The target is a fluoroacetyl-CoA-specific thioesterase-like domain-containing protein from Synergistales.

Target sequence: MDFNELFPVGTYRRMVKKVSVSDTVTNRSKALEEFMSTAAFLETMTQLAVEILDHKLPEGFVSVGVRSEVHNLAPAVLGDDVTFTVTVDRVEGNRVVLSMKADDPHGPVATGLQERVVVSTDLLEKRVWERFGGR

Starting nanobody, numbered sequentially along the chain: QVQLVESGGGMVQPGGSLRLSCAASGFPVINYALSWVRRAPGKGPEWVSTITGKEGKTNYADSVKGRFTISRDNAKNTLYLQMNSLKPEDTALYYCAAQGEETLDLHWGQGTQVTVSS

This is the structural model for those sequences.
């Protein structure tokens, strides 16, 4: 089975998100309470990446994030609409690379990249047991 | 160099049985969780069963519990699926999959066709 068939390069999800207080408090600074945090960009990118991959995988398999980057380009302000687009850029065996673009009405506010690996859930359960269960 | 080769597919009447095999080579099979996944015509992939490496723990999709049995022979580097009480809805291309328990690399075979028809 070829994951290029399930989520070919160019597969995408788009979402418009209004910047809310839950997006700004994660700056952990009152001086930045008006701006969307880097953590909120990462959370939104992860949400869309999982939505692209999650329902295409057979039961018993999941994607796991293994590397993420967020590049802040301009401030995204509380109350503004930000358009997020996450796109599959590469599929290499069980490794998927996705990119994010985030734009507000004034232009680009962030870009990002996330690498995810498809793994068996039975394998994940075994690894958790091995790490914690024998202590 | 990693190879997974499925065999044992064919045509069978409802209520019949088949045994699928998957010969593995080019990697230390004992360190891999092994799975069967099937794809029916016009449908997405459906997980069937998994067996872990050394412990040999098994898990099954609800649709096959009680009818299918997964096993492995680590000395022969071979995965098996015994399919009993076959139904038309079991018609699919059956893939063998191996995932490294430490390395997380995932490998697939080309599949073997199972056709259940009256």

All structures and binding outcomes here are computed predictions, not measurements.

## Trial 1: p.Asp105Gly

This mutation removes a CDR3 side chain that only grazes target Asn94. The variant's predicted affinity trails that of the starting design, which is kept. No reliable pose emerges, though glycine may make the loop too flexible.

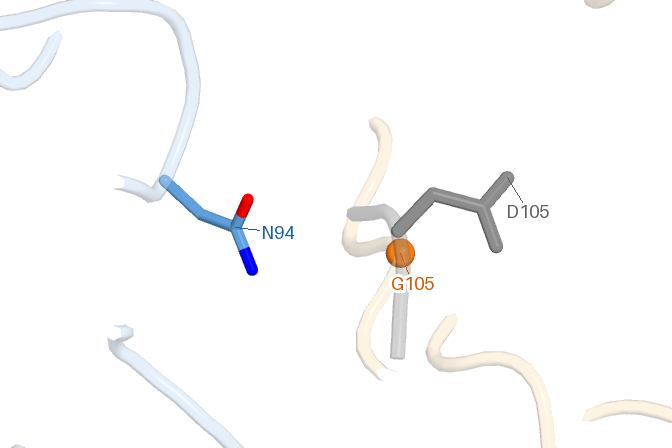
p.Asp105Gly near target Asn94, with the old side chain gray, the new residue orange and the target blue. Here and below, any dashes link polar atoms that lie close in one sampled model; some don't hold up in repeat predictions, and the text doesn't count them.

## Trial 2: p.Leu106Tyr

Leu106 in CDR3 rests against target Phe3, Phe61 and Asn94. Against the starting design, the tyrosine variant roughly ties on predicted affinity and is not adopted. Tyrosine keeps the Phe3 and Asn94 contacts but loses Phe61. Other binder residues both gain and lose contacts, which may balance out.

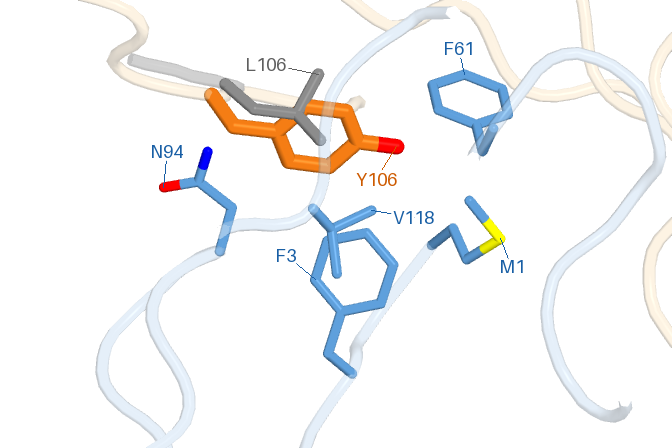
p.Leu106Tyr with target Met1, Phe3, Phe61, Asn94 and Val118.

## Trial 3: p.Glu101Met

Glu101 in CDR3 lies against target Leu123 and Lys126, forms a salt bridge with that lysine, and has a backbone hydrogen bond to target Arg127. Next to the starting design, the methionine variant is predicted to bind better, and it becomes the best design so far.

The packing and backbone bond persist. The salt bridge goes, as does a like-charge approach between binder Glu55 and target Glu130. A nonpolar chain may better suit Leu123 and the hydrocarbon stem of Lys126, and reduced repulsion could also help.

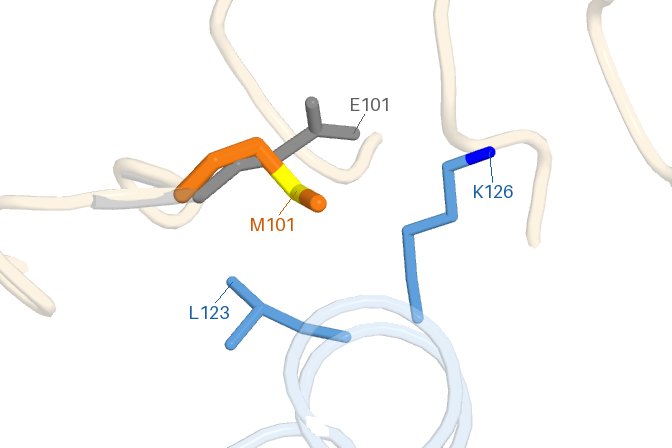
p.Glu101Met beside target Leu123 and Lys126.

## Trial 4: p.Gln99Tyr

Gln99 in CDR3 hydrogen-bonds to the backbone of target Val118 and Ser120 and touches target Val119 and Leu123. If tyrosine is introduced, predicted binding is severely impaired, so glutamine stays. The variant cannot be placed with confidence. A rigid ring probably cannot reproduce the amide's bonds to this target strand.

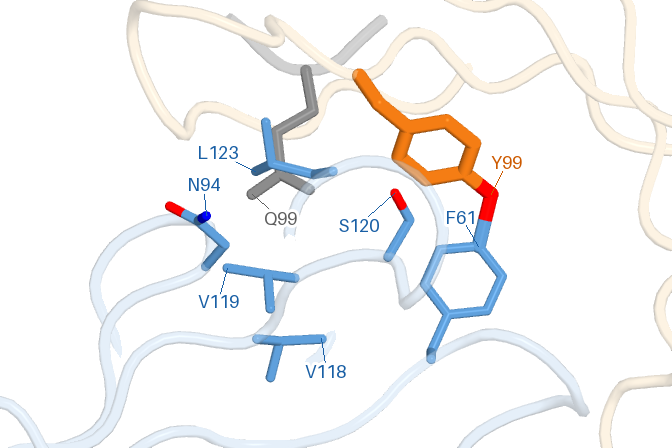
p.Gln99Tyr among target residues including Val118, Val119, Ser120 and Leu123.

## Trial 5: p.Ser35Tyr

Ser35 in CDR1 makes marginal contact with target Phe61. In the model, tyrosine appears to leave the nanobody worse at binding than the best design so far, and it is dropped. The new side chain meets target Phe61 and Ser120 and hydrogen-bonds to the latter. These added contacts do not explain the decline.

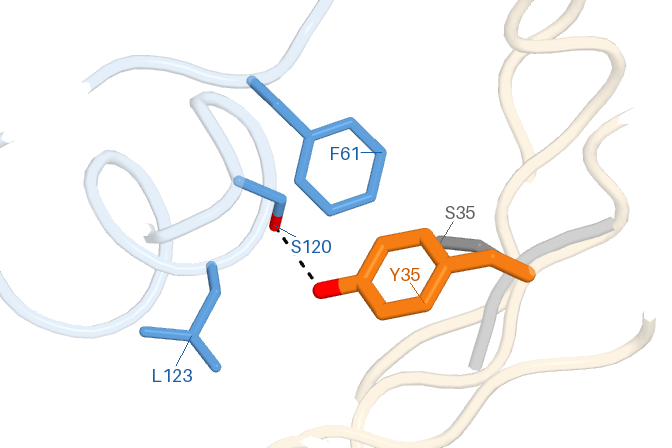
p.Ser35Tyr with target Phe61, Ser120 and Leu123.

## Trial 6: p.Thr50Tyr

Thr50 in CDR2 sits against Asp122 on a target helix. Predicted affinity for the tyrosine variant goes down sharply, and threonine is retained. No dependable complex results, plausibly because the ring needs more room than the helix leaves.

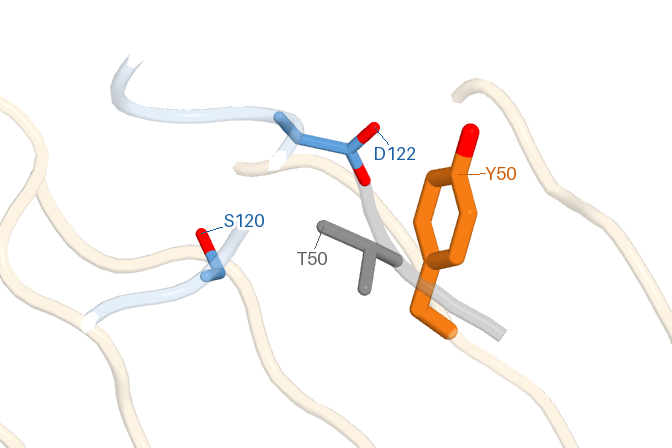
p.Thr50Tyr near target Ser120 and Asp122.

## Trial 7: p.Thr52Arg

Thr52, also in CDR2, touches target Asp122 as well. Against the best design so far, the arginine variant loses heavily on predicted affinity and is set aside. Its binding mode is uncertain. Arginine could in principle pair with the aspartate, but it may be too long here or be repelled by target Lys126.

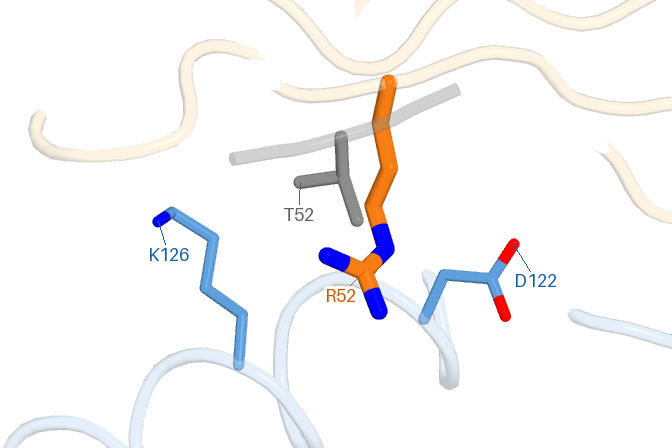
p.Thr52Arg with target Asp122 and Lys126.

## Trial 8: p.Thr52His

The same CDR2 threonine, in contact with target Asp122, becomes histidine. Next to the best design so far, this variant is predicted to bind far worse and is not kept. Again there is no trustworthy pose. Since histidine is mostly neutral, bulk is a likelier shared cause than charge.

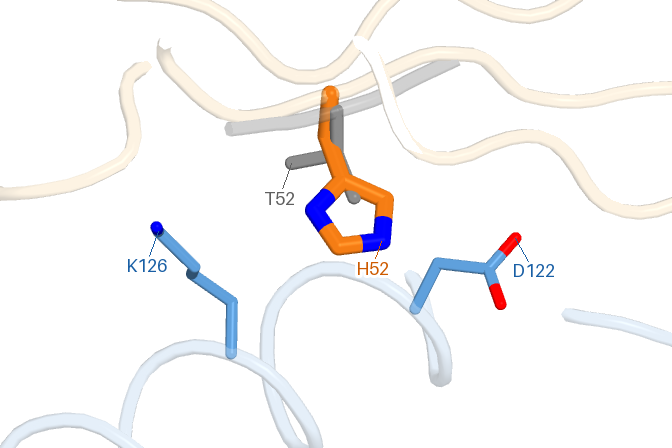
p.Thr52His with target Asp122 and Lys126.

## Trial 9: p.Gly100Asp

Gly100 in CDR3 just brushes target Leu123. If aspartate is introduced, predicted binding improves, and the mutation joins p.Glu101Met in the best design so far.

Asp100 itself still hardly reaches the target. Elsewhere, binder Thr103 gains a backbone hydrogen bond to target Arg95 and binder Asp105 gains a salt bridge with it, while binder Leu106 loses target Phe61. The benefit seems indirect, perhaps arising from a loop shape that better engages Arg95.

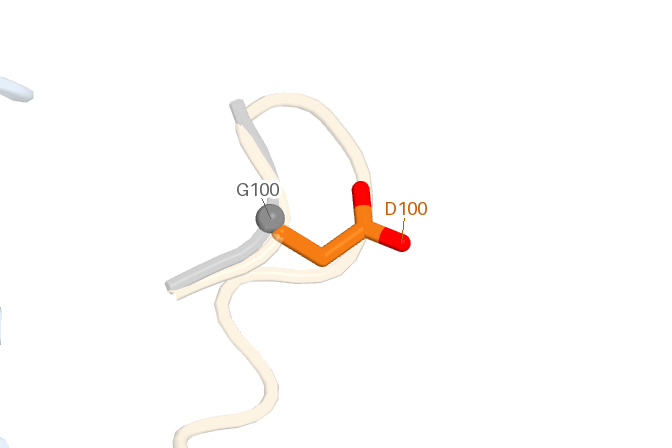
p.Gly100Asp, with no target residue close enough to be drawn.

## Trial 10: p.Leu106Tyr with Asp100

In the updated CDR3, Leu106 contacts target Phe3 and Asn94. In the model, tyrosine appears to leave this nanobody far worse at binding, so leucine stays. The complex is too uncertain to interpret. The same mutation is about neutral in trial 2, which suggests that a loop carrying Asp100 and Met101 has less freedom to accommodate the ring.

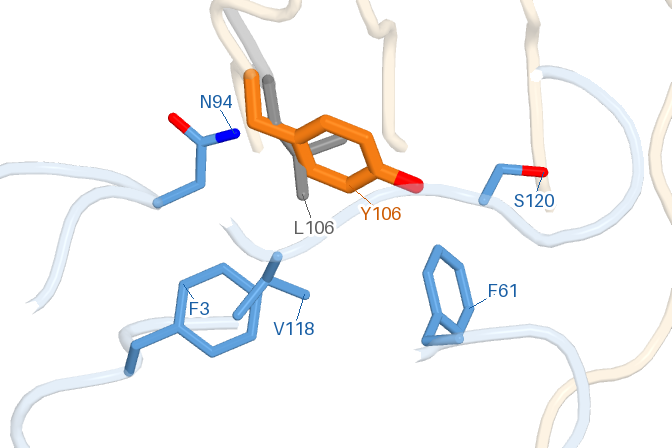
p.Leu106Tyr with target Phe3, Phe61, Asn94, Val118 and Ser120.

## Trial 11: p.Gln99Phe

Phenylalanine replaces the CDR3 glutamine that bonds to the backbone of target Val118 and Ser120. Predicted affinity falls far below that of the best design so far, which stands. No convincing pose is found. Phenylalanine's side chain cannot make those hydrogen bonds, and it may share tyrosine's poor fit.

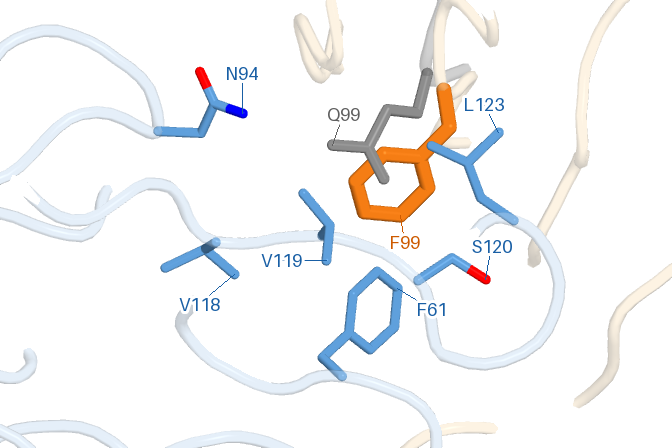
p.Gln99Phe among target residues including Phe61, Val118, Val119 and Ser120.

## Trial 12: p.Leu104Val

Leu104 in CDR3 has a backbone hydrogen bond to target Asn94 and nestles against target Val117, Val119, Leu123 and Arg127. The predicted affinity conferred by valine roughly equals that of the best design so far, and leucine is retained. Valine preserves the bond and both valine contacts on the strand but loses Leu123 and Arg127 on the helix, so that extra reach probably adds little.

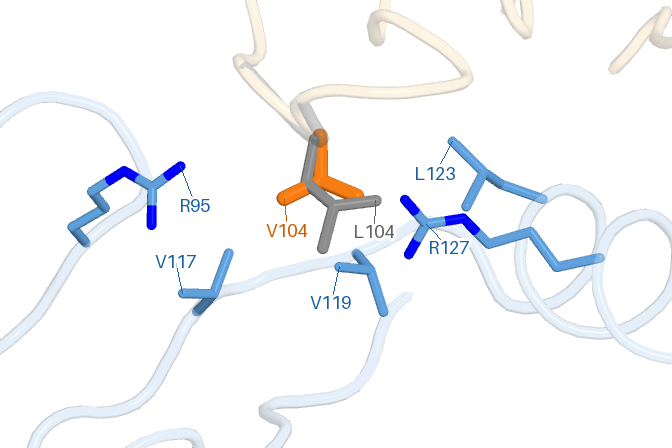
p.Leu104Val with target Arg95, Val117, Val119, Leu123 and Arg127.

## Trial 13: p.Thr103Leu

Thr103 in CDR3 makes a backbone hydrogen bond to target Arg95. Against the best design so far, the leucine variant loses by a wide margin on predicted affinity and is discarded. It has no reliable placement. A backbone contact alone does not explain this sensitivity, but threonine may help shape the loop.

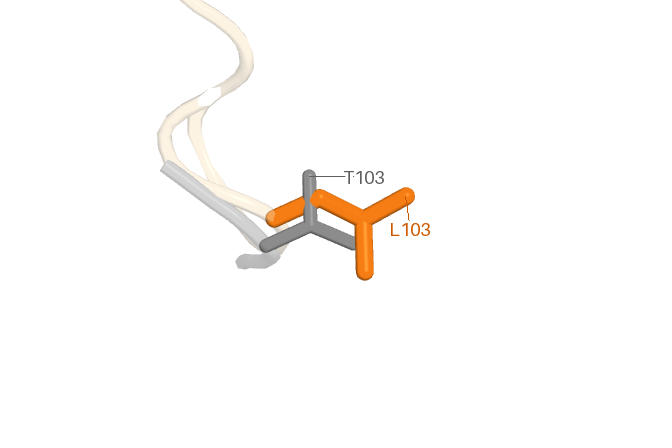
p.Thr103Leu, with no target residue near enough to show.

## Trial 14: p.Gln99Lys

Lysine takes the place of CDR3 Gln99, whose amide bonds to the target backbone at Val118 and Ser120. Next to the best design so far, the variant is expected to bind far worse, and glutamine remains. Its pose is unresolved. Flexible lysine fares as poorly as the rings, suggesting a need for the amide's ability to both donate and accept hydrogen bonds.

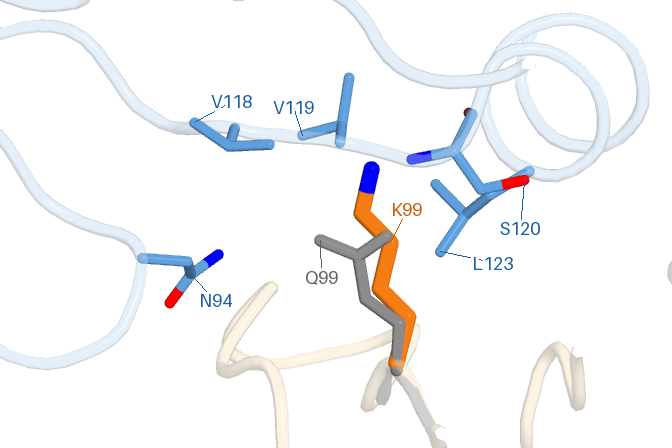
p.Gln99Lys laid onto the earlier design's pose, with target Asn94, Val118, Val119, Ser120 and Leu123.

## Trial 15: p.Thr52Val

This mutation swaps a hydroxyl for a methyl on the CDR2 threonine touching target Asp122. In the model, it appears to leave the nanobody better at binding, and it is added to the best design so far. Valine keeps the Asp122 contact and adds target Lys126. It probably offers more nonpolar surface to the lysine's stem without the bulk of arginine or histidine.

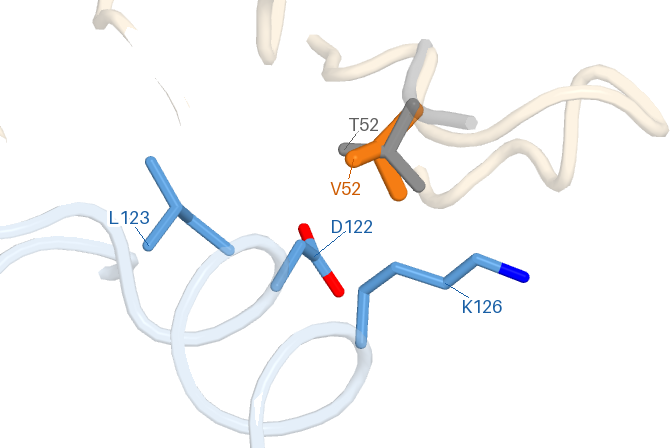
p.Thr52Val with target Asp122, Leu123 and Lys126.

## Trial 16: p.Gly53Tyr

Gly53 in CDR2 has only glancing contact with target Lys126. Predicted affinity for the tyrosine variant goes down, so glycine is kept. The ring lies against target Lys126 and Glu130, and binder Met101 regains a backbone hydrogen bond to target Arg127. These gains do not account for the result, although the loop may need glycine's backbone freedom.

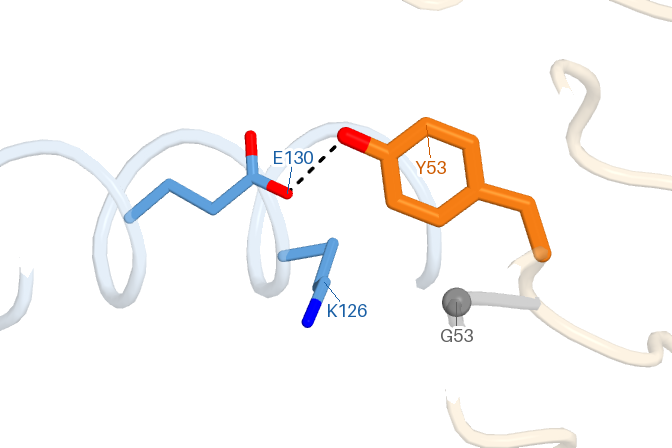
p.Gly53Tyr beside target Lys126 and Glu130.

## The final design

The best design overall carries p.Thr52Val, p.Gly100Asp and p.Glu101Met. It is predicted to bind far better than the start, with moderate confidence in the modelled interface.

Final sequence: QVQLVESGGGMVQPGGSLRLSCAASGFPVINYALSWVRRAPGKGPEWVSTIVGKEGKTNYADSVKGRFTISRDNAKNTLYLQMNSLKPEDTALYYCAAQDMETLDLHWGQGTQVTVSS

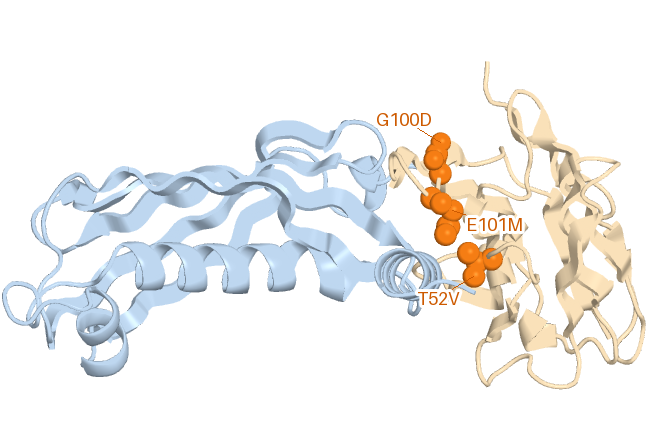
The whole final complex, with the target pale blue, the binder pale orange and side chains that differ from the start as orange spheres.

## What this target wants

Along the target's strands, the predictions favor binder Gln99, whose amide meets the backbone of Val118 and Ser120. They also favor leucine or valine at binder position 104 and leucine at 106, against target Val117 and Phe3 respectively. Binder Thr103 and Asp105 engage target Arg95, apparently helped by binder Asp100.

On the target helix spanning Asp122 to Arg127, they favor nonpolar methionine at binder position 101 and compact side chains in CDR2: threonine at 50 and valine at 52. Binder Glu55, Lys57 and Asn59 add polar contacts to target Lys126, Glu125 and Asp122, respectively. In the framework, Val37, Pro45, Trp47 and Trp108 cover the target's N-terminus and its Pro58 to Phe61 stretch, while Arg39 pairs with target Glu5. Neither of these last two groups is varied, so their preferences remain open.

The predictions disfavor rings or lysine at binder position 99, bulky residues at 50 and 52, leucine at 103 and glycine at 105. Tyrosine is best avoided at 106 in the final loop, and at 35 and 53, where it adds contacts yet lowers predicted affinity.